Q: The target is a DUF4259 domain-containing protein from Arthrobacter.

Target sequence: MSIGRVADLEDAFPTLNITRAWGYLPFENDDAMDWLDTLDSGGAEAVREALSNAGAEYVAAPDGSIAIAAAEITSAAQGNPAVDLRDNAASWVAAHGAEIGPEDVELAVQAVTMVTGEDSELAELWDDAEEPEWRESLSDLSERLREALR

Starting minibinder: SEEEEEEIREALAALLEIVEELAENRILPLRERYRARRARIRELRARGPSPEDEAEIARLREEMREIFARLRILYPEHQALYRQIKALARRL

The two are predicted to dock like this:
């Protein structure tokens, strides 16, 4: 059975295409995916804005999710994409990735630190769920971002 | 065999019906409600929220956390069904 046959099934039954909207990976949530859909023509400023939203004294879960997505795009723009980077994120990086500089990488590191910190609603939700893979995925992201700064 | 293939097709049809019910009647309506509440919060924040607006924002956030908790259960169930559907389709 080929991937093309699975794709035919997905065309016939579009409700199959709602998978991966929830999970611990950065784009496995509605907040990140909805934000990514708005990113289309926004350029690097939209990424910077999303990263800056994690700078509040307390980070709400939607803002945390969006900041993590923006950090993944930042990492990808520096040549360190996640294995599961979404096609539209990769397209954005191809079109706009050169606009991402070291200041943006530093901002992304700060954002990940804040989202995994003590004043983050998203961290509270995942810690309460006892799913350590979330923190592990963000440790990987932080590593890729710091590598880009070296 | 022809008999084995017919059994697989029957199982596939049953699973597709279940996954459509889960998506259309459970997951997608909750997703719509989540997005509407998120949009309302953004609207209130954009206008410089009054104390009454802040109370509404807090209430909307609590509702979004409740929806998150429900979707956290439903999405993995959907994904598990989809994996079964893919496995059966591959046998045909």
């Amino acid at each position: 059975m080929s991937i093309g046959r699975v794709a035919d099934l997905e065309d016939a039954f579009p409700t199959l295409n709602i998978t991966r909207a929830w999970g611990y990976l950065p784009f496995e949530n509605d907040d990140a995916m909805d934000w990514l859909d708005t990113l289309d023509s926004g350029g690097a400023e939209a990424v910077r804005e999303a990263l800056s939203n994690a700078g509040a004294e307390y980070v709400a879960a939607p803002d945390g999710s969006i900041a993590i997505a923006a950090a993944e795009i930042t990492s990808a723009a520096q040549g360190n994409p996640a294995v599961d980077l979404r096609d539209n994120a990769a397209s954005w990086v191809a079109a706009h990735g050169a606009e991402i500089g070291p200041e943006d990488v530093e901002l992304a590191v700060q954002a990940v630190t804040m989202v995994t910190g003590e004043d983050s609603e998203l961290a509270e939700l995942w810690d309460d769920a006892e799913e350590p893979e979330w923190r592990e995925s963000l440790s990987d992201l932080s590593e890729r971002l710091r590598e880009a700064l070296r | 065999s022809e008999e084995e293939e017919e059994e697989i097709r029957e199982a596939l049809a049953a699973l597709l019906e279940i996954v459509e019910e889960l998506a259309e009647n459970r997951i997608l309506p909750l997703r719509e409600r989540y997005r509407a509440r998120r949009a309302r919060i953004r609207e209130l924040r954009a206008r410089g929220p009054s104390p009454e607006d802040e109370a509404e924002i807090a209430r909307l956030r609590e509702e979004m956390r409740e929806i998150f908790a429900r979707l956290r259960i439903l999405y993995p169930e959907h994904q598990a069904l989809y994996r079964q559907i893919k496995a059966l389709a591959r046998r045909l």

A: Every structure and binding effect described here is a computational prediction, not a measurement.

Q: Suppose the first round swaps in A89V on the binder. Would that be an upgrade for binding?

A: No, the prediction is more of a wash. Valine adds bulk near the end of helix 2, but neither version settles reliably on the target. The starting design stays.

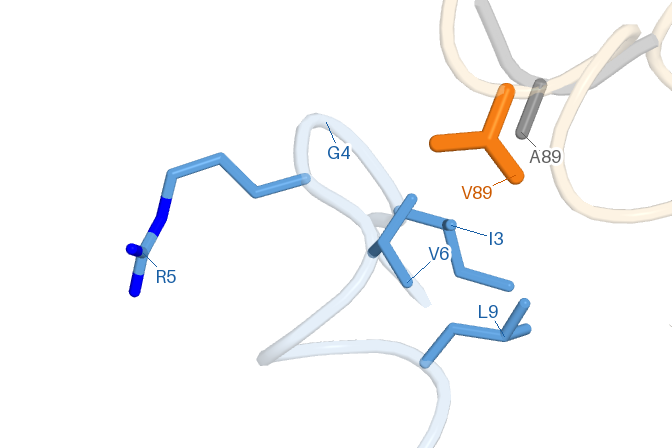
A89V near target I3, G4, R5, V6 and L9, with the old side chain gray, the new one orange and target residues blue. In every panel, a dashed line is a polar contact in that particular model; the text follows the consensus of the predictions, so the two can differ.

Q: If R90W were made, would binding suffer?

A: No, it is expected to hold steady. An aromatic ring replaces a positive charge in helix 2, yet the binder's placement remains uncertain. The mutation is dropped.

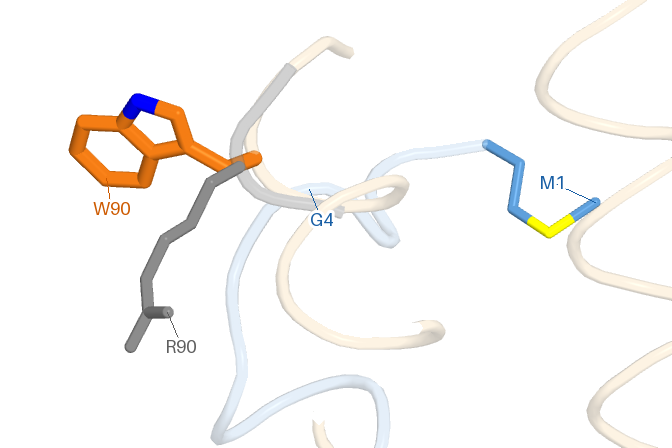
R90W near target M1 and G4.

Q: Evaluate the effect of L92M on affinity.

A: There is no discernible effect on predicted affinity. This exchanges hydrophobic side chains at the binder's tail without establishing a binding mode, so leucine stays.

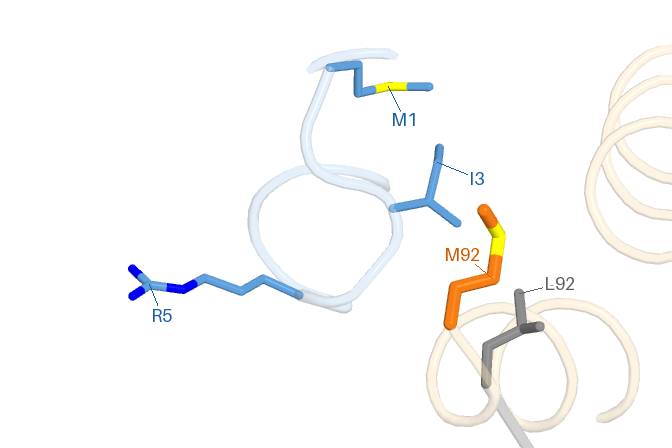
L92M near target M1, I3 and R5.

Q: Would swapping in R31L be an upgrade?

A: No, a predicted downgrade. Helix 1 loses a positive charge, which might matter against this acidic target, but neither version docks reliably enough for contacts to explain the result. Arginine stays.

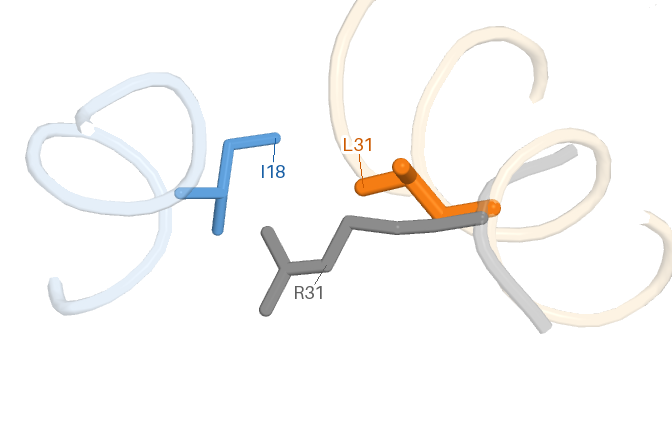
R31L near target I18, with the old binder laid onto the new pose.

Q: Would binding suffer with R91K?

A: No, it holds steady in the model. Lysine preserves the charge at the end of helix 2, and the docking is still unresolved. It is not kept.

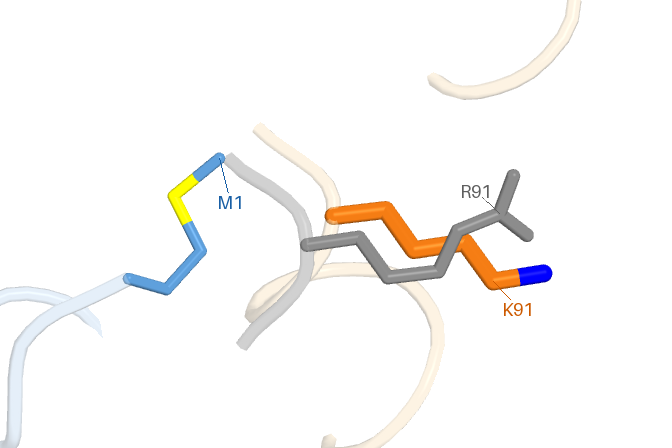
R91K near target M1.

Q: How does E20Q affect affinity?

A: Computed affinity is about the same. Neutralizing this helix 1 acid does not give the binder a definite site, so the starting design remains the best so far.

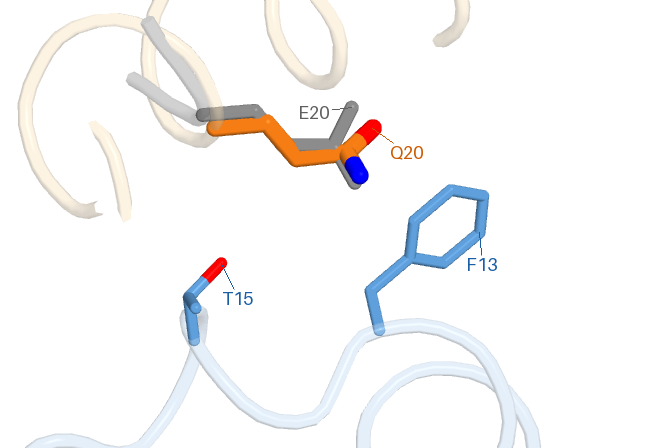
E20Q near target F13 and T15.

Q: Suppose someone swapped in A23V. Is that an upgrade?

A: Yes, a predicted upgrade. With alanine the binder had no dependable position; now it docks, with V23 in helix 1 resting against target T15 and I18. The extra methyl groups probably fill a small hydrophobic patch. This becomes the best design so far.

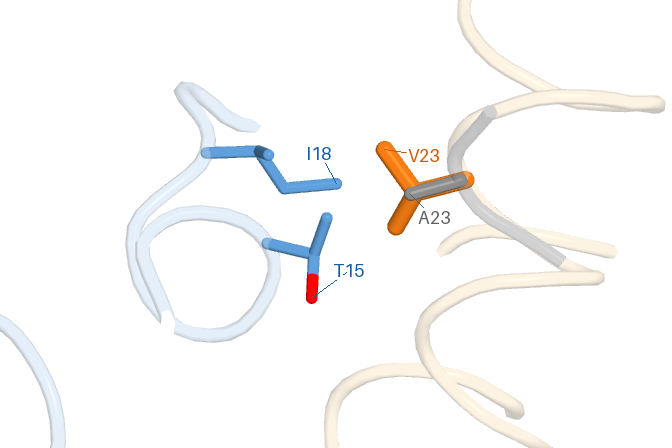
A23V with target T15 and I18.

Q: If Y34W were added, would binding suffer?

A: Yes, modelled binding suffers. Y34, in the binder's helix 1, touches target W22 and D31 and hydrogen-bonds to D31. With tryptophan the placement becomes uncertain again, perhaps because this interface cannot accommodate the larger ring. Tyrosine stays.

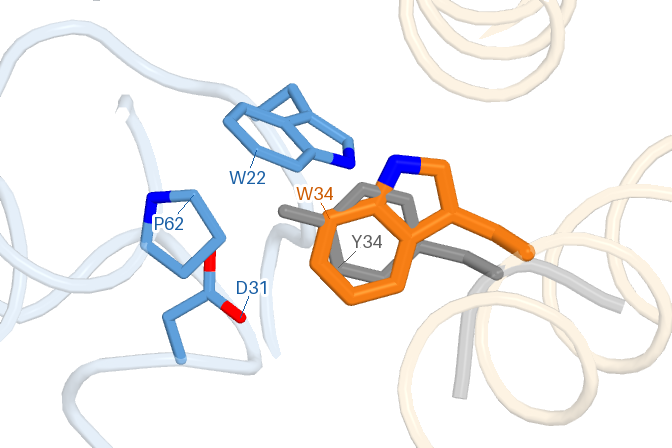
Y34W near target W22, D31 and P62, with the variant laid onto the earlier design's pose.

Q: Evaluate the effect of P76K.

A: Predicted affinity increases greatly. The proline in helix 2 made no lasting contact, whereas lysine forms a salt bridge with target E131. Proline also disrupts helical hydrogen bonding, so its removal may help too.

The interface readjusts as well. Binder R72 gains a hydrogen bond to the backbone of target W22, and binder R31 moves from target A21 to the like-charged R20. Binder I27 and A89 lose touch with target I18 and L9, respectively. The best design so far now carries A23V and P76K.

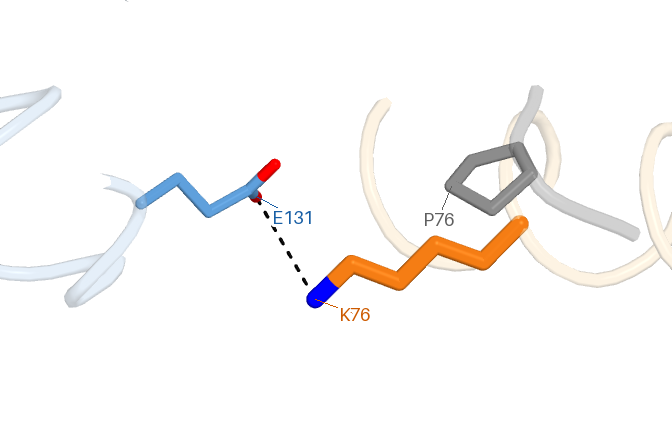
P76K with target E131.

Q: Would L71Y be an upgrade?

A: No, a large predicted downgrade. L71 in helix 2 lies against target W22. Tyrosine keeps that contact and adds target A21, but binder R31 loses target R20, while binder R35 and R38 lose contacts with target D30. The bigger ring may nudge helix 1 out of position. Leucine stays.

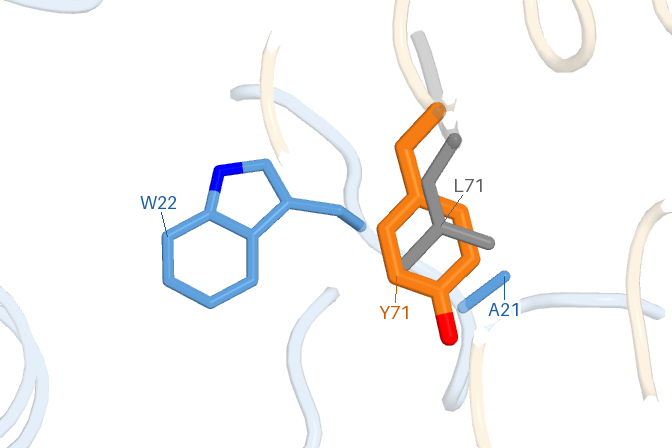
L71Y with target A21 and W22.

Q: If R38N were made, would binding suffer?

A: Yes, badly, according to the prediction. From helix 1, R38 forms salt bridges with target D31 and D34 and a hydrogen bond to the backbone of target D30. Asparagine manages a hydrogen bond to target D31 and touches target P62, but is short and neutral. A new salt bridge from binder R45 to target D63 apparently cannot compensate. Arginine stays.

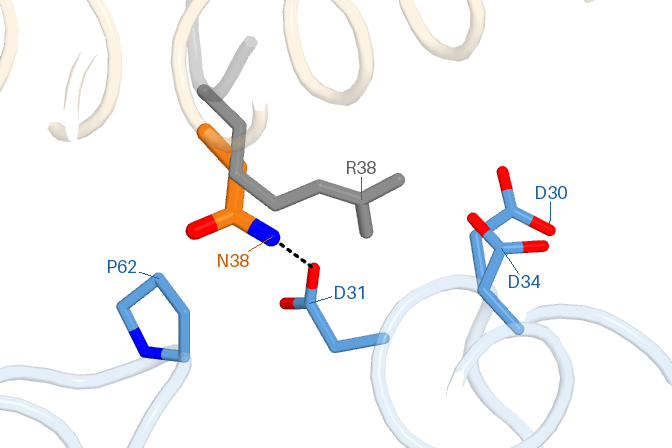
R38N with target D30, D31, D34 and P62.

Q: What does R31N do to affinity?

A: Computed affinity falls sharply. Binder R31 forms a salt bridge with target D30 and a hydrogen bond to the backbone of target R20. Asparagine escapes R20's like charge but retains only a hydrogen bond to D30. Binder Y34 also loses target D31, and binder R35 its salt bridge with target D34, despite new contacts elsewhere. Since leucine fared poorly too, this position seems to need arginine's charge and reach. The mutation is dropped.

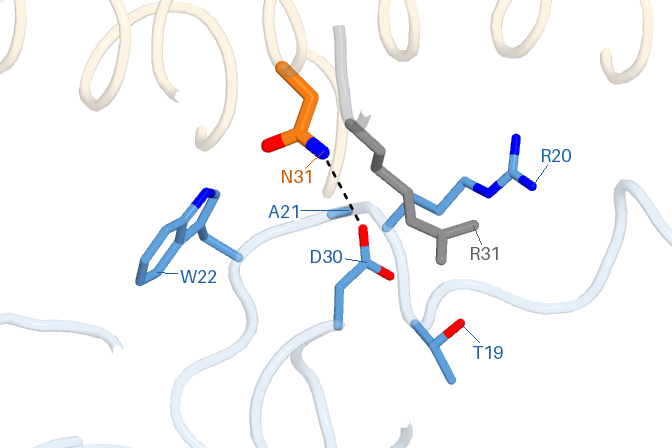
R31N with target T19, R20, A21, W22 and D30.

Q: Suppose R38Y goes in. Would that be an upgrade?

A: No, a large downgrade in the model. Tyrosine finds no stable partner, the salt bridges to target D31 and D34 vanish, and the binder shifts position. Both neutral replacements fare badly, suggesting that this acidic patch needs a positive charge. R38 stays.

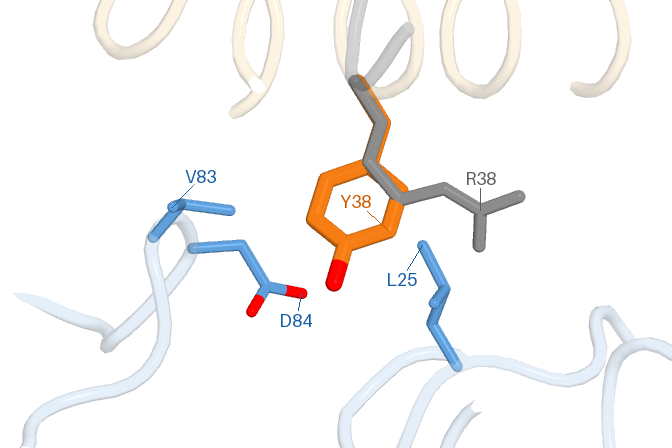
R38Y near target L25, V83 and D84, with the old binder laid onto the new pose.

Q: If Y34W were made now, with K76 present, would binding suffer?

A: No, predicted binding actually improves. Like tyrosine, tryptophan touches target W22 and hydrogen-bonds to target D31, but its broader ring also reaches target A61 and P62. Binder R31 leaves the like-charged target R20 for W22. Binder R38 gains target P62 while giving up its hydrogen bond to the target's D30 backbone.

P76K is the only difference from the earlier attempt, so it plausibly steadies the interface enough for the larger ring to pay off. W34 joins the best design so far.

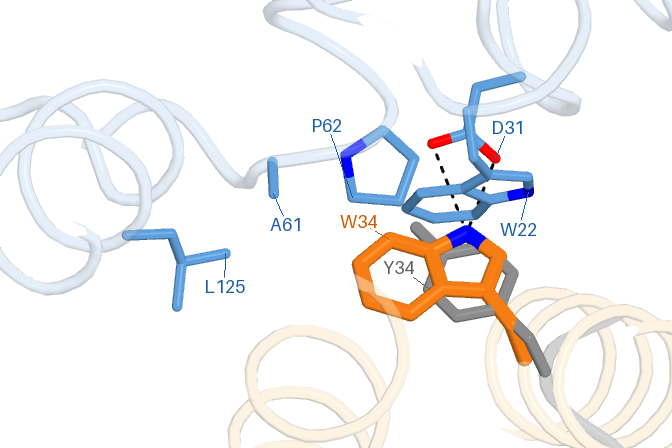
Y34W with target W22, D31, A61, P62 and L125.

Q: Evaluate the effect of L71G.

A: Expected affinity drops steeply. Glycine loses leucine's contact with target W22 and may loosen helix 2. Binder W34 also slips off target A61, and binder K76 sits less snugly against target E131. Together with the tyrosine result, this suggests a space suited to a medium-sized hydrophobic side chain. Leucine stays.

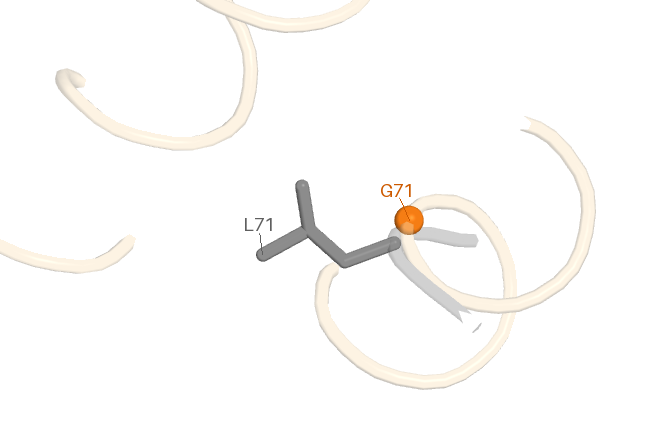
L71G with the old binder laid onto the new pose and no target residue close enough to draw.

Q: Would swapping in Y75K be an upgrade?

A: No, a large predicted downgrade. Y75 in helix 2 covers target T19, W22 and G23, while lysine reaches only T19. A flexible, charged chain is probably a poor substitute for a flat ring on this uncharged surface. Tyrosine stays.

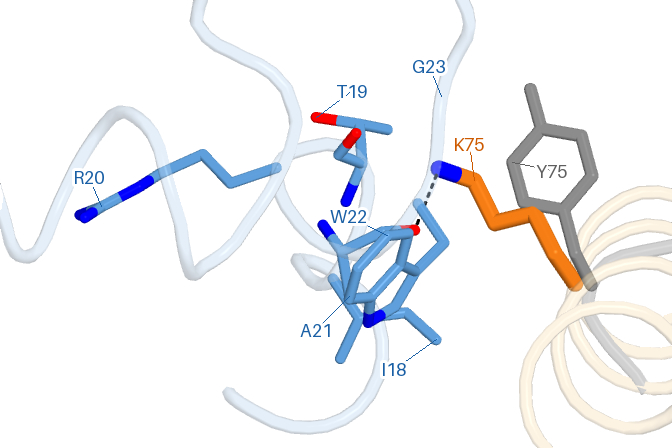
Y75K with target I18, T19, R20, A21, W22 and G23.

Q: Which design is best overall?

A: The one carrying A23V, Y34W and P76K. It has a confidently modelled interface and is predicted to bind far better than the start.

Final sequence: SEEEEEEIREALAALLEIVEELVENRILPLRERWRARRARIRELRARGPSPEDEAEIARLREEMREIFARLRILYKEHQALYRQIKALARRL

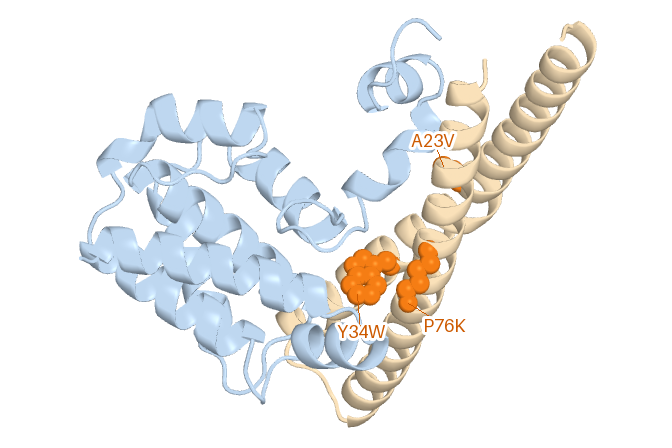
The final complex, with the target pale blue, the binder pale orange and side chains that differ from the start as orange spheres.

Q: What does this target want from a binder?

A: The predictions favor hydrophobic cover around target W22, supplied by binder W34, F68, L71 and Y75. Position 71 suits leucine, position 75 an aromatic ring, and position 34 tryptophan once K76 is present. Binder V23 adds a compact hydrophobic contact with target T15 and I18, alongside binder L16, V19 and L28.

Around that core, they favor long, positive side chains facing the target's acids: binder R31, R35 and R38 against target D30, D31 and D34, and binder R72 and K76 against target E131. Binder R42 pairs with target D63, and binder R61 and R65 with target E121. Of these charged positions, only 31, 38 and 76 were varied.

The predictions argue against neutral replacements at binder positions 31 and 38, glycine or tyrosine at 71, lysine at 75 and proline at 76. Extra charge or bulk appears to help only where the target offers a matching surface.